The target is an mRNA interferase from Bacteroidota, and the sequence used may be one domain of it. The binding site lay across several strands and neighbouring loops, mixing basic side chains with hydrophobic patches.

Target sequence: MVKQYDVYWVDLNPTIGAEMQKIRPCVIVSPKELNIHLDTVIIIPITSAIHGYPYRVGCQLMDRDGEIATDQIRTIDKRRLKSRIATLTTDEIAKLQDILHQMFCE

Starting nanobody sequence: QVQLVESGGGLVQAGDSLRLACAASGITFSDYDMGWFRQAPGKEREYIARIFTGTGSTYYADSVKGRYTISRDNAKNTAYLQMNSLKPEDTANYYCAAYRRSILETGVEDAAYWGQGTQVTVSS

Predicted complex (target, then binder):
Amino acid sequence: MVKQYDVYWVDLNPTIGAEMQKIRPCVIVSPKELNIHLDTVIIIPITSAIHGYPYRVGCQLMDRDGEIATDQIRTIDKRRLKSRIATLTTDEIAKLQDILHQMFCE
Amino acid sequence: QVQLVESGGGLVQAGDSLRLACAASGITFSDYDMGWFRQAPGKEREYIARIFTGTGSTYYADSVKGRYTISRDNAKNTAYLQMNSLKPEDTANYYCAAYRRSILETGVEDAAYWGQGTQVTVSS
Repeated sequence: MVKQYDVYWVDLNPTIGAEMQKIRPCVIVSPKELNIHLDTVIIIPITSAIHGYPYRVGCQLMDRDGEIATDQIRTIDKRRLKSRIATLTTDEIAKLQDILHQMFCE
Repeated sequence: QVQLVESGGGLVQAGDSLRLACAASGITFSDYDMGWFRQAPGKEREYIARIFTGTGSTYYADSVKGRYTISRDNAKNTAYLQMNSLKPEDTANYYCAAYRRSILETGVEDAAYWGQGTQVTVSS
């Protein structure tokens, strides 16, 4: 069962242009109701290349600094999901929710 | 001078096991993740396994999960890849790679150091 705010290794290849590539950590942002019923999930990739772009959210993953690249949000087929890594902390979830609200609702 | 030297490759039969080793020198081994890639003829390098320093977390590609085990021995500055139930499609050059501990990415360009590779050939 894929849960919202869990982080998975995800195979993002193939991609086009400036889309983030590679197998990399991605956070599940789609809600439980969609995750149960659909063959897809909505994810946001995480990068260790910290640029501090607007709307990106800092996190810790495997004791490493990461940046949740909200500008790279996308829907993927569940077959792209590999193993689970972790779940975001309560504080990271709150920050991410606030940023997603700003991006899409303000 | 940094060197990663793979060993343990060879010719085996389908169903056999092999253990690859990657001996590192010239680095503080505990500051690096160790990973394995493989490259079959005519194909791109495939990211197959990684062991993360500190946490000891591991990643395996679906093609090898359940058959391969990555491990490390920091006292010997060596990473290992135990390969069980080998299949002809596992035939490839196997490369070890070292990633700095700040790196979450898995691309060829994200590794700091590479070994020269060791050939594994699995006959039917």

Every structure and binding outcome here was computed, not measured. Residues are numbered sequentially along each chain, not by an antibody scheme.

At the start, the nanobody's Asp33, in CDR1, formed a salt bridge with target Arg64. CDR2 rested on the target's Trp9, Ile23 and Met62, while CDR3 reached its Lys22, Arg24 and Ser48. Each trial made substitutions in the running best, initially this starting nanobody, and was compared with it.

## Trial 1: Position 105

With Glu105→Gln in CDR3, the nanobody was predicted to bind far more weakly. Glu105 had formed a salt bridge with target Arg24 and hydrogen bonds with target Thr47 and Ser48. The variant could not be placed reliably, but glutamine is nearly the same shape, suggesting that the charge mattered.

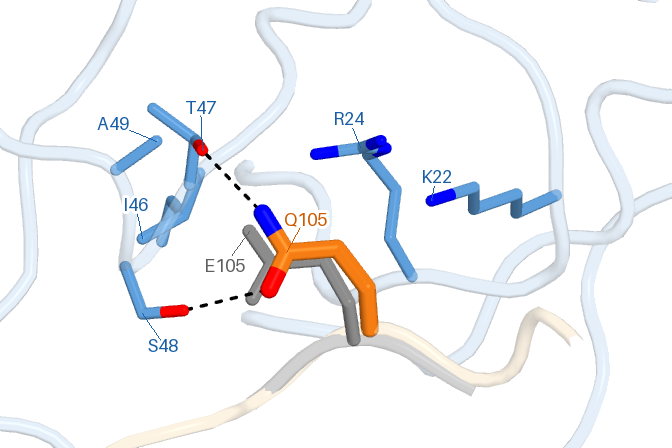
Glu105→Gln near target Arg24, Thr47 and Ser48, with the old side chain gray, the new one orange and target residues blue. Only one of the repeated predictions is pictured each time, with dashes for its possible hydrogen bonds; the description keeps to bonds found in a majority of the models.

## Trial 2: Positions 59 and 104

Pairing Tyr59→Val in CDR2 with Leu104→Ile in CDR3 weakened the modelled interaction. Ile104 added contacts with target Ile46 and Thr47, but the smaller Val59 lost target Ile23 while retaining Trp9. That loss may have outweighed the gain, though neither substitution was tested alone.

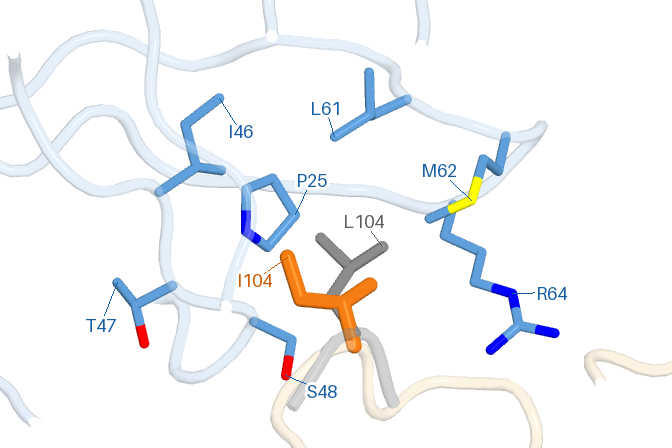
Leu104→Ile beside target Pro25, Ile46, Thr47 and Ser48.

## Trial 3: Positions 101 and 103

Arg101→Tyr and Ile103→Tyr, both in CDR3, gave much worse predicted binding. Both original residues had hydrogen-bonded to target Arg64 through their backbones. The added rings may have disturbed the loop, but no dependable structure emerged to show it.

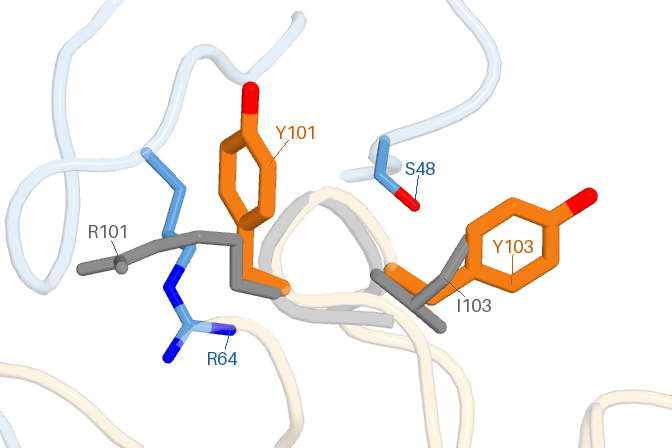
Arg101→Tyr and Ile103→Tyr with target Ser48 and Arg64.

## Trial 4: Positions 103 and 107

The nanobody carrying Ile103→Thr and Gly107→Ser in CDR3 was predicted to bind better, and became the running best. Thr103 kept the backbone bond to target Arg64, while Ser107 rested against target Lys22, which glycine had only grazed. Binder Thr53 gained a backbone bond to Arg64, although binder Glu109 lost its salt bridge with Lys22. Either substitution could have supplied the benefit.

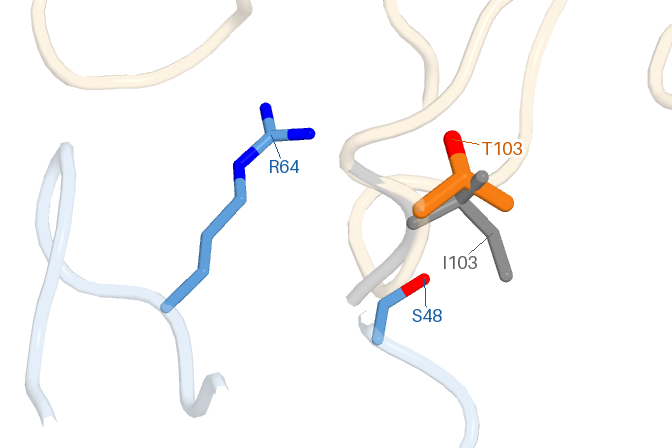
Ile103→Thr near target Ser48 and Arg64.

## Trial 5: Position 105

Glu105→Asp made the modelled interaction far weaker. Aspartate still paired with target Arg24 and added a salt bridge with target Lys22, but lost the hydrogen bonds to target Thr47 and Ser48. Charge alone was apparently insufficient without glutamate's extra reach.

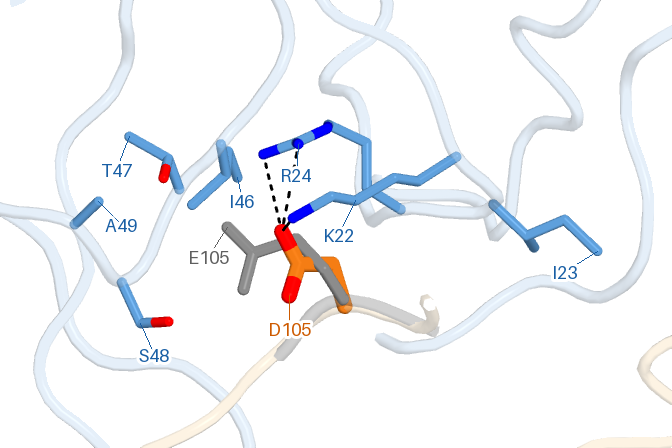
Glu105→Asp among target Lys22, Arg24, Thr47 and Ser48.

## Trial 6: Positions 57 and 105

Predicted binding fell sharply with Ser57→Val in CDR2 and Glu105→His. Valine touched target Met62, as serine had. Histidine lay against target Lys22 and Arg24 but made none of glutamate's polar links, making it the likelier cause, given the other results at 105.

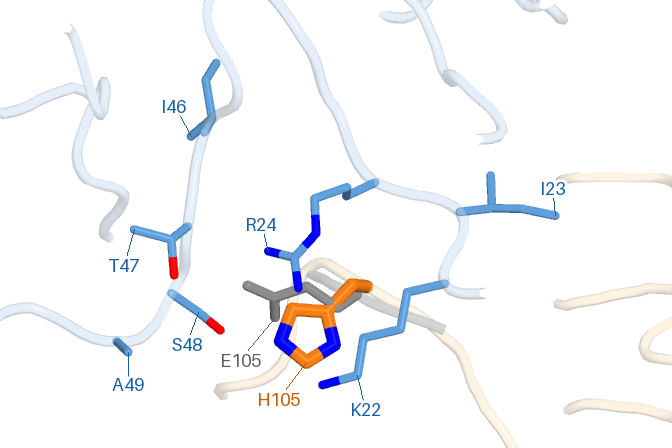
Glu105→His among target Lys22, Arg24, Thr47 and Ser48.

## Trial 7: Position 103

After Thr103→Glu, the nanobody was predicted to bind more weakly. The backbone bond to target Arg64 remained, and the new carboxylate formed no salt bridge with it. The contacts did not explain the decline.

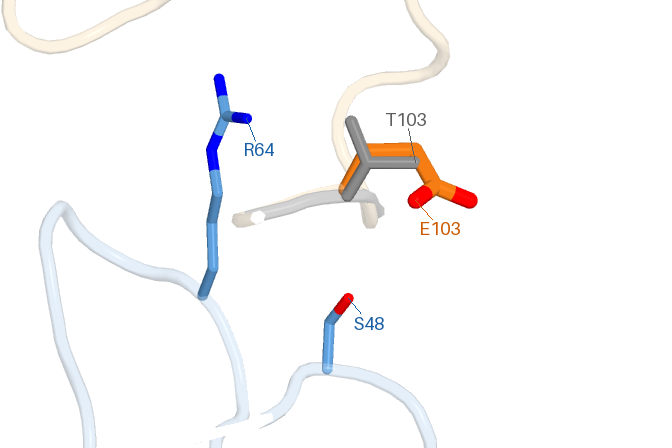
Thr103→Glu near target Ser48 and Arg64.

## Trial 8: Position 105

Glu105→Leu was predicted to bind far worse, and yielded no trustworthy model of the complex. Leucine's side chain offers neither charge nor hydrogen bonding, so it presumably could not replace glutamate's links to target Arg24, Thr47 and Ser48.

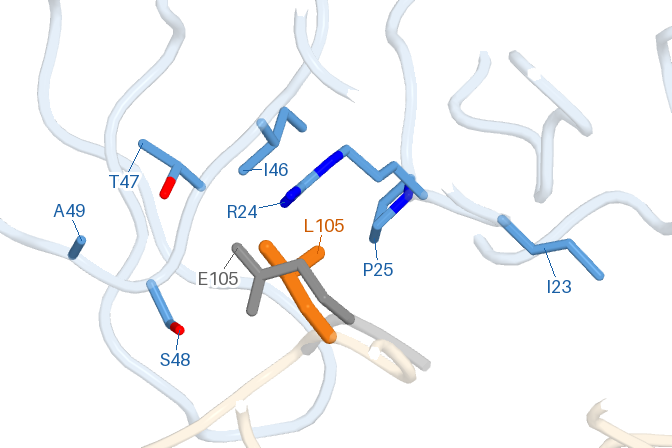
Glu105→Leu with target Arg24, Thr47 and Ser48.

## Trial 9: Positions 59 and 107

The modelled interaction got weaker with Tyr59→Phe and Ser107→Asp. Phe59 retained target Trp9, Ile23 and Lys82, and Asp107 touched target Lys22 without forming a salt bridge. Binder Glu109 regained its bridge to Lys22, but binder Thr53 and Ser57 lost their target contacts. These mixed shifts singled out neither substitution.

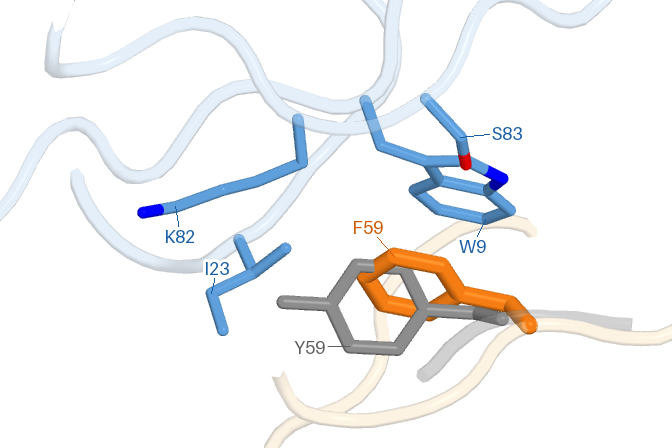
Tyr59→Phe beside target Trp9, Ile23 and Lys82.

## Trial 10: Positions 53 and 57

Thr53→Glu and Ser57→Phe, both in CDR2, left predicted binding about the same, and were not kept. Glu53 preserved the backbone bond to target Arg64, while Phe57 extended beyond target Met62 to Ile85. The pair could have been individually neutral or mutually offsetting.

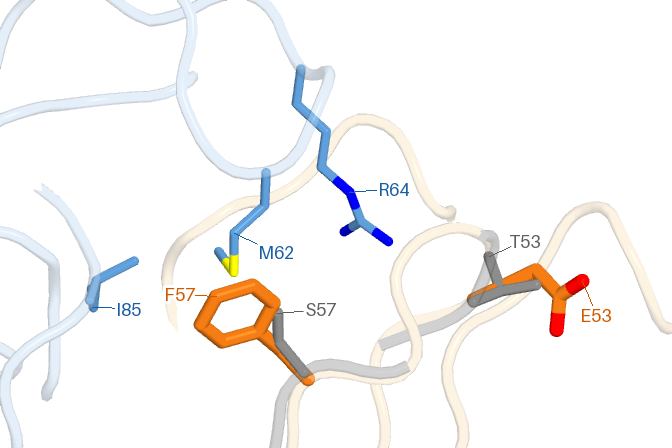
Thr53→Glu and Ser57→Phe with target Met62, Arg64 and Ile85.

## Trial 11: Positions 33 and 107

Combining Asp33→Glu with Ser107→Gly produced far weaker predicted binding. Asp33 had paired with target Arg64, and Ser107 had touched target Lys22. Since the starting design had bound with Gly107 in the model, the longer acid was the stronger suspect, though the variant's placement was too uncertain to confirm this.

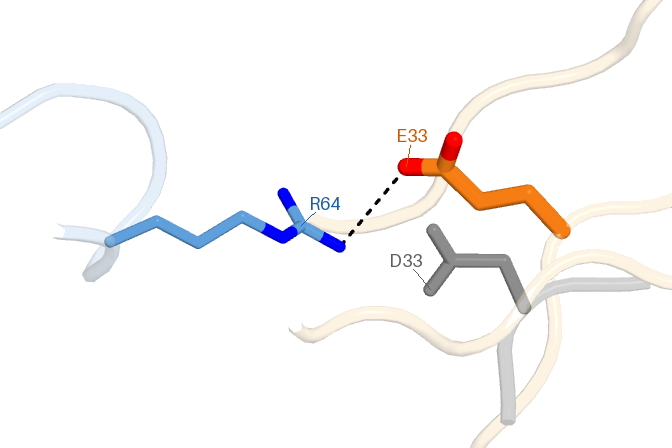
Asp33→Glu beside target Arg64.

## Trial 12: Positions 104 and 106

With Leu104→Phe and Thr106→Ile in CDR3, the nanobody was predicted to bind more tightly, and both were carried forward. Phe104 gave up leucine's backbone bond to target Ser48 but spread onto target Ile46, Thr47, Met62 and Gly66. Ile106 kept the backbone bond with target Ile23 and added side-chain contact with it and target Trp9. Fuller hydrophobic burial probably helped, though the credit could not be divided.

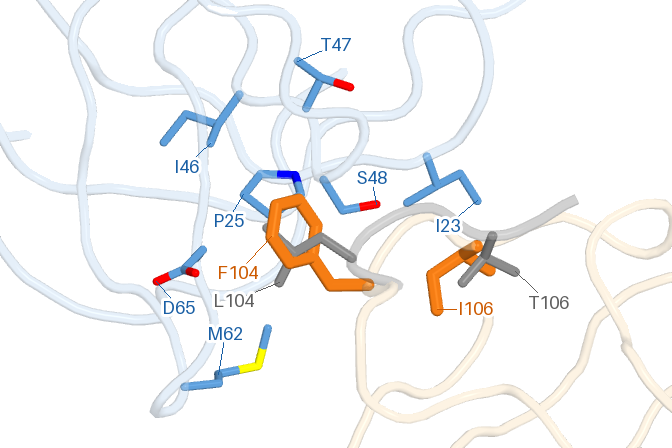
Leu104→Phe and Thr106→Ile against target Ile23, Pro25, Ile46 and Met62.

## Trial 13: Position 104

Phe104→Asn greatly weakened the modelled interaction. Asparagine touched target Ser48 and hydrogen-bonded to target Arg64, but abandoned the rest of the ring's pocket, and binder Thr103 lost its bond to Arg64. A small polar group seemed a poor exchange for broad nonpolar contact.

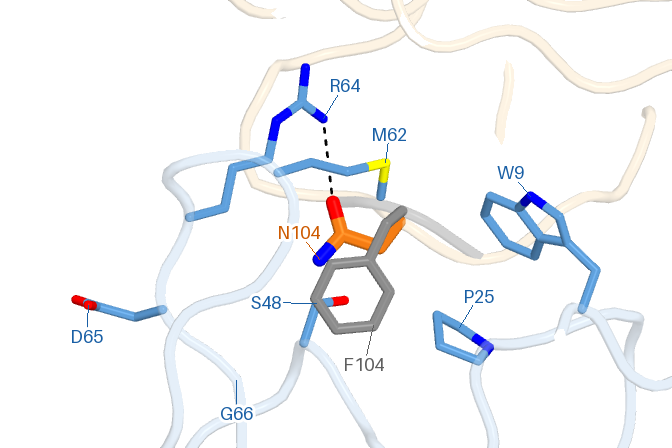
Phe104→Asn among target Pro25, Ser48, Met62 and Arg64.

## Trial 14: Position 57

Ser57→Leu was predicted to bind better and became the running best. Serine had by then only brushed target Met62, whereas leucine settled against it, as binder Thr55 lost that contact. A nonpolar side chain plausibly suited the methionine better.

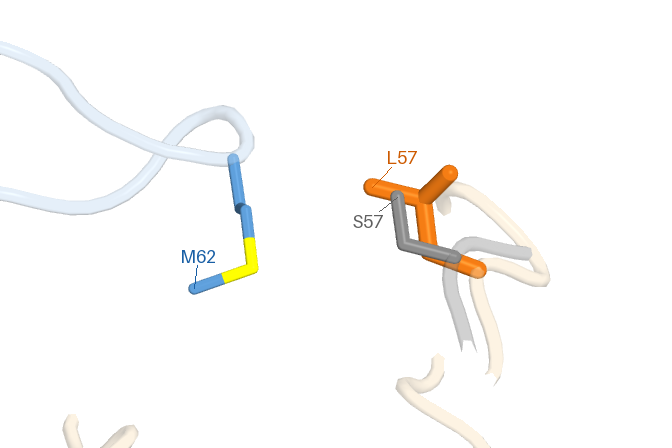
Ser57→Leu beside target Met62.

## Trial 15: Positions 103 and 106

Restoring the starting residues through Thr103→Ile and Ile106→Thr made predicted binding worse. Both backbone bonds survived, but Thr106 lacked isoleucine's nonpolar contact with target Trp9 and Ile23. This fitted a hydrophobic role for 106, without excluding a contribution from 103.

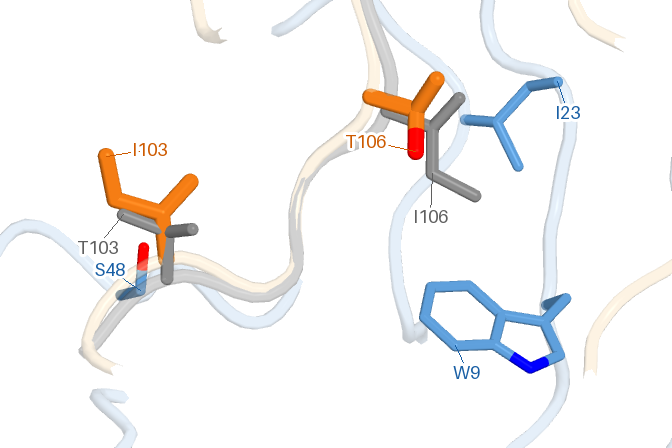
Thr103→Ile and Ile106→Thr with target Trp9, Ile23 and Ser48.

## Trial 16: Position 33

Asp33→His led to a far weaker modelled interaction. The salt bridge with target Arg64 vanished, and binder Phe52 and Thr103 lost their contacts with that arginine too. Aspartate may therefore have held Arg64 in place for its other partners.

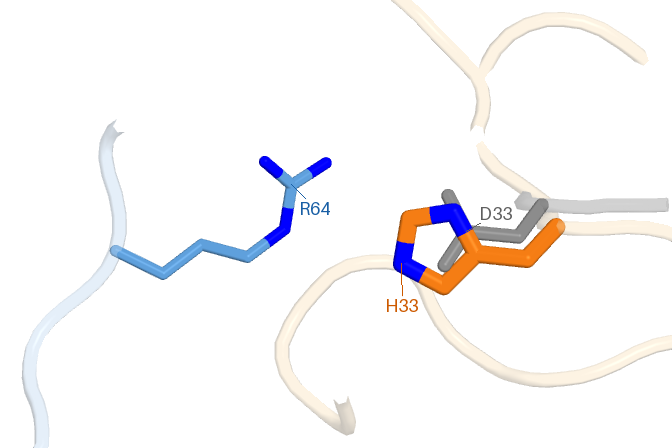
Asp33→His beside target Arg64.

## Trial 17: Position 102

Predicted binding was essentially unchanged by Ser102→Tyr in CDR3, which was not adopted. Serine had only skimmed target Ser48, and tyrosine did little more, brushing it and target Arg64. This position appeared to sit at the margin of the interface.

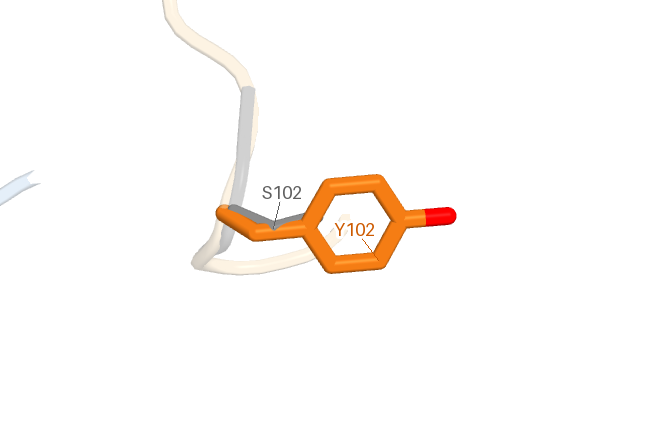
Ser102→Tyr, with no target residue near enough to be drawn.

## Trial 18: Position 107

With Ser107→Glu, the nanobody was predicted to bind worse. Glutamate stayed against target Lys22 and gained a hydrogen bond to target Asn13, but formed no salt bridge. The contacts gave no clear reason, though the acid may have cost more to desolvate than it returned.

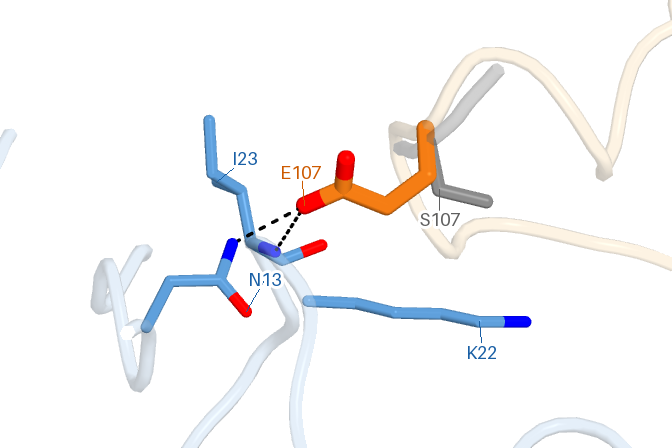
Ser107→Glu near target Asn13, Lys22 and Ile23.

## The resulting design

The best design overall came from trial 14 and carried Ser57→Leu, Ile103→Thr, Leu104→Phe, Thr106→Ile and Gly107→Ser. It was predicted to bind far more tightly than the start, with a confidently modelled interface.

Final nanobody sequence: QVQLVESGGGLVQAGDSLRLACAASGITFSDYDMGWFRQAPGKEREYIARIFTGTGLTYYADSVKGRYTISRDNAKNTAYLQMNSLKPEDTANYYCAAYRRSTFEISVEDAAYWGQGTQVTVSS

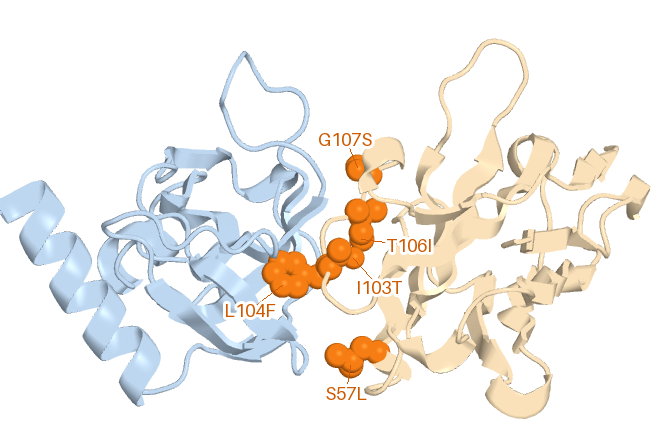
The final complex, with the target pale blue, the nanobody pale orange and the side chains that differ from the start as orange spheres.

The predictions favored two precisely fitted acids on the binder: Asp33 facing target Arg64, and Glu105 linking target Arg24, Thr47 and Ser48. Every variant that replaced either fared far worse, even when the charge was preserved. Target Arg64 also drew backbone bonds from binder positions 53, 101 and 103.

Around these anchors, the predictions favored hydrophobic side chains: Phe104 in the pocket by target Pro25, Ile46 and Met62, Ile106 and Tyr59 against target Trp9 and Ile23, and Leu57 on target Met62. Small polar residues served at binder positions 103 and 107, while 102 tolerated a ring without benefit. They argued against a small polar residue at 104, paired tyrosines at 101 and 103, and extra acids at 103 or 107, which found no salt bridge despite the basic target residues nearby.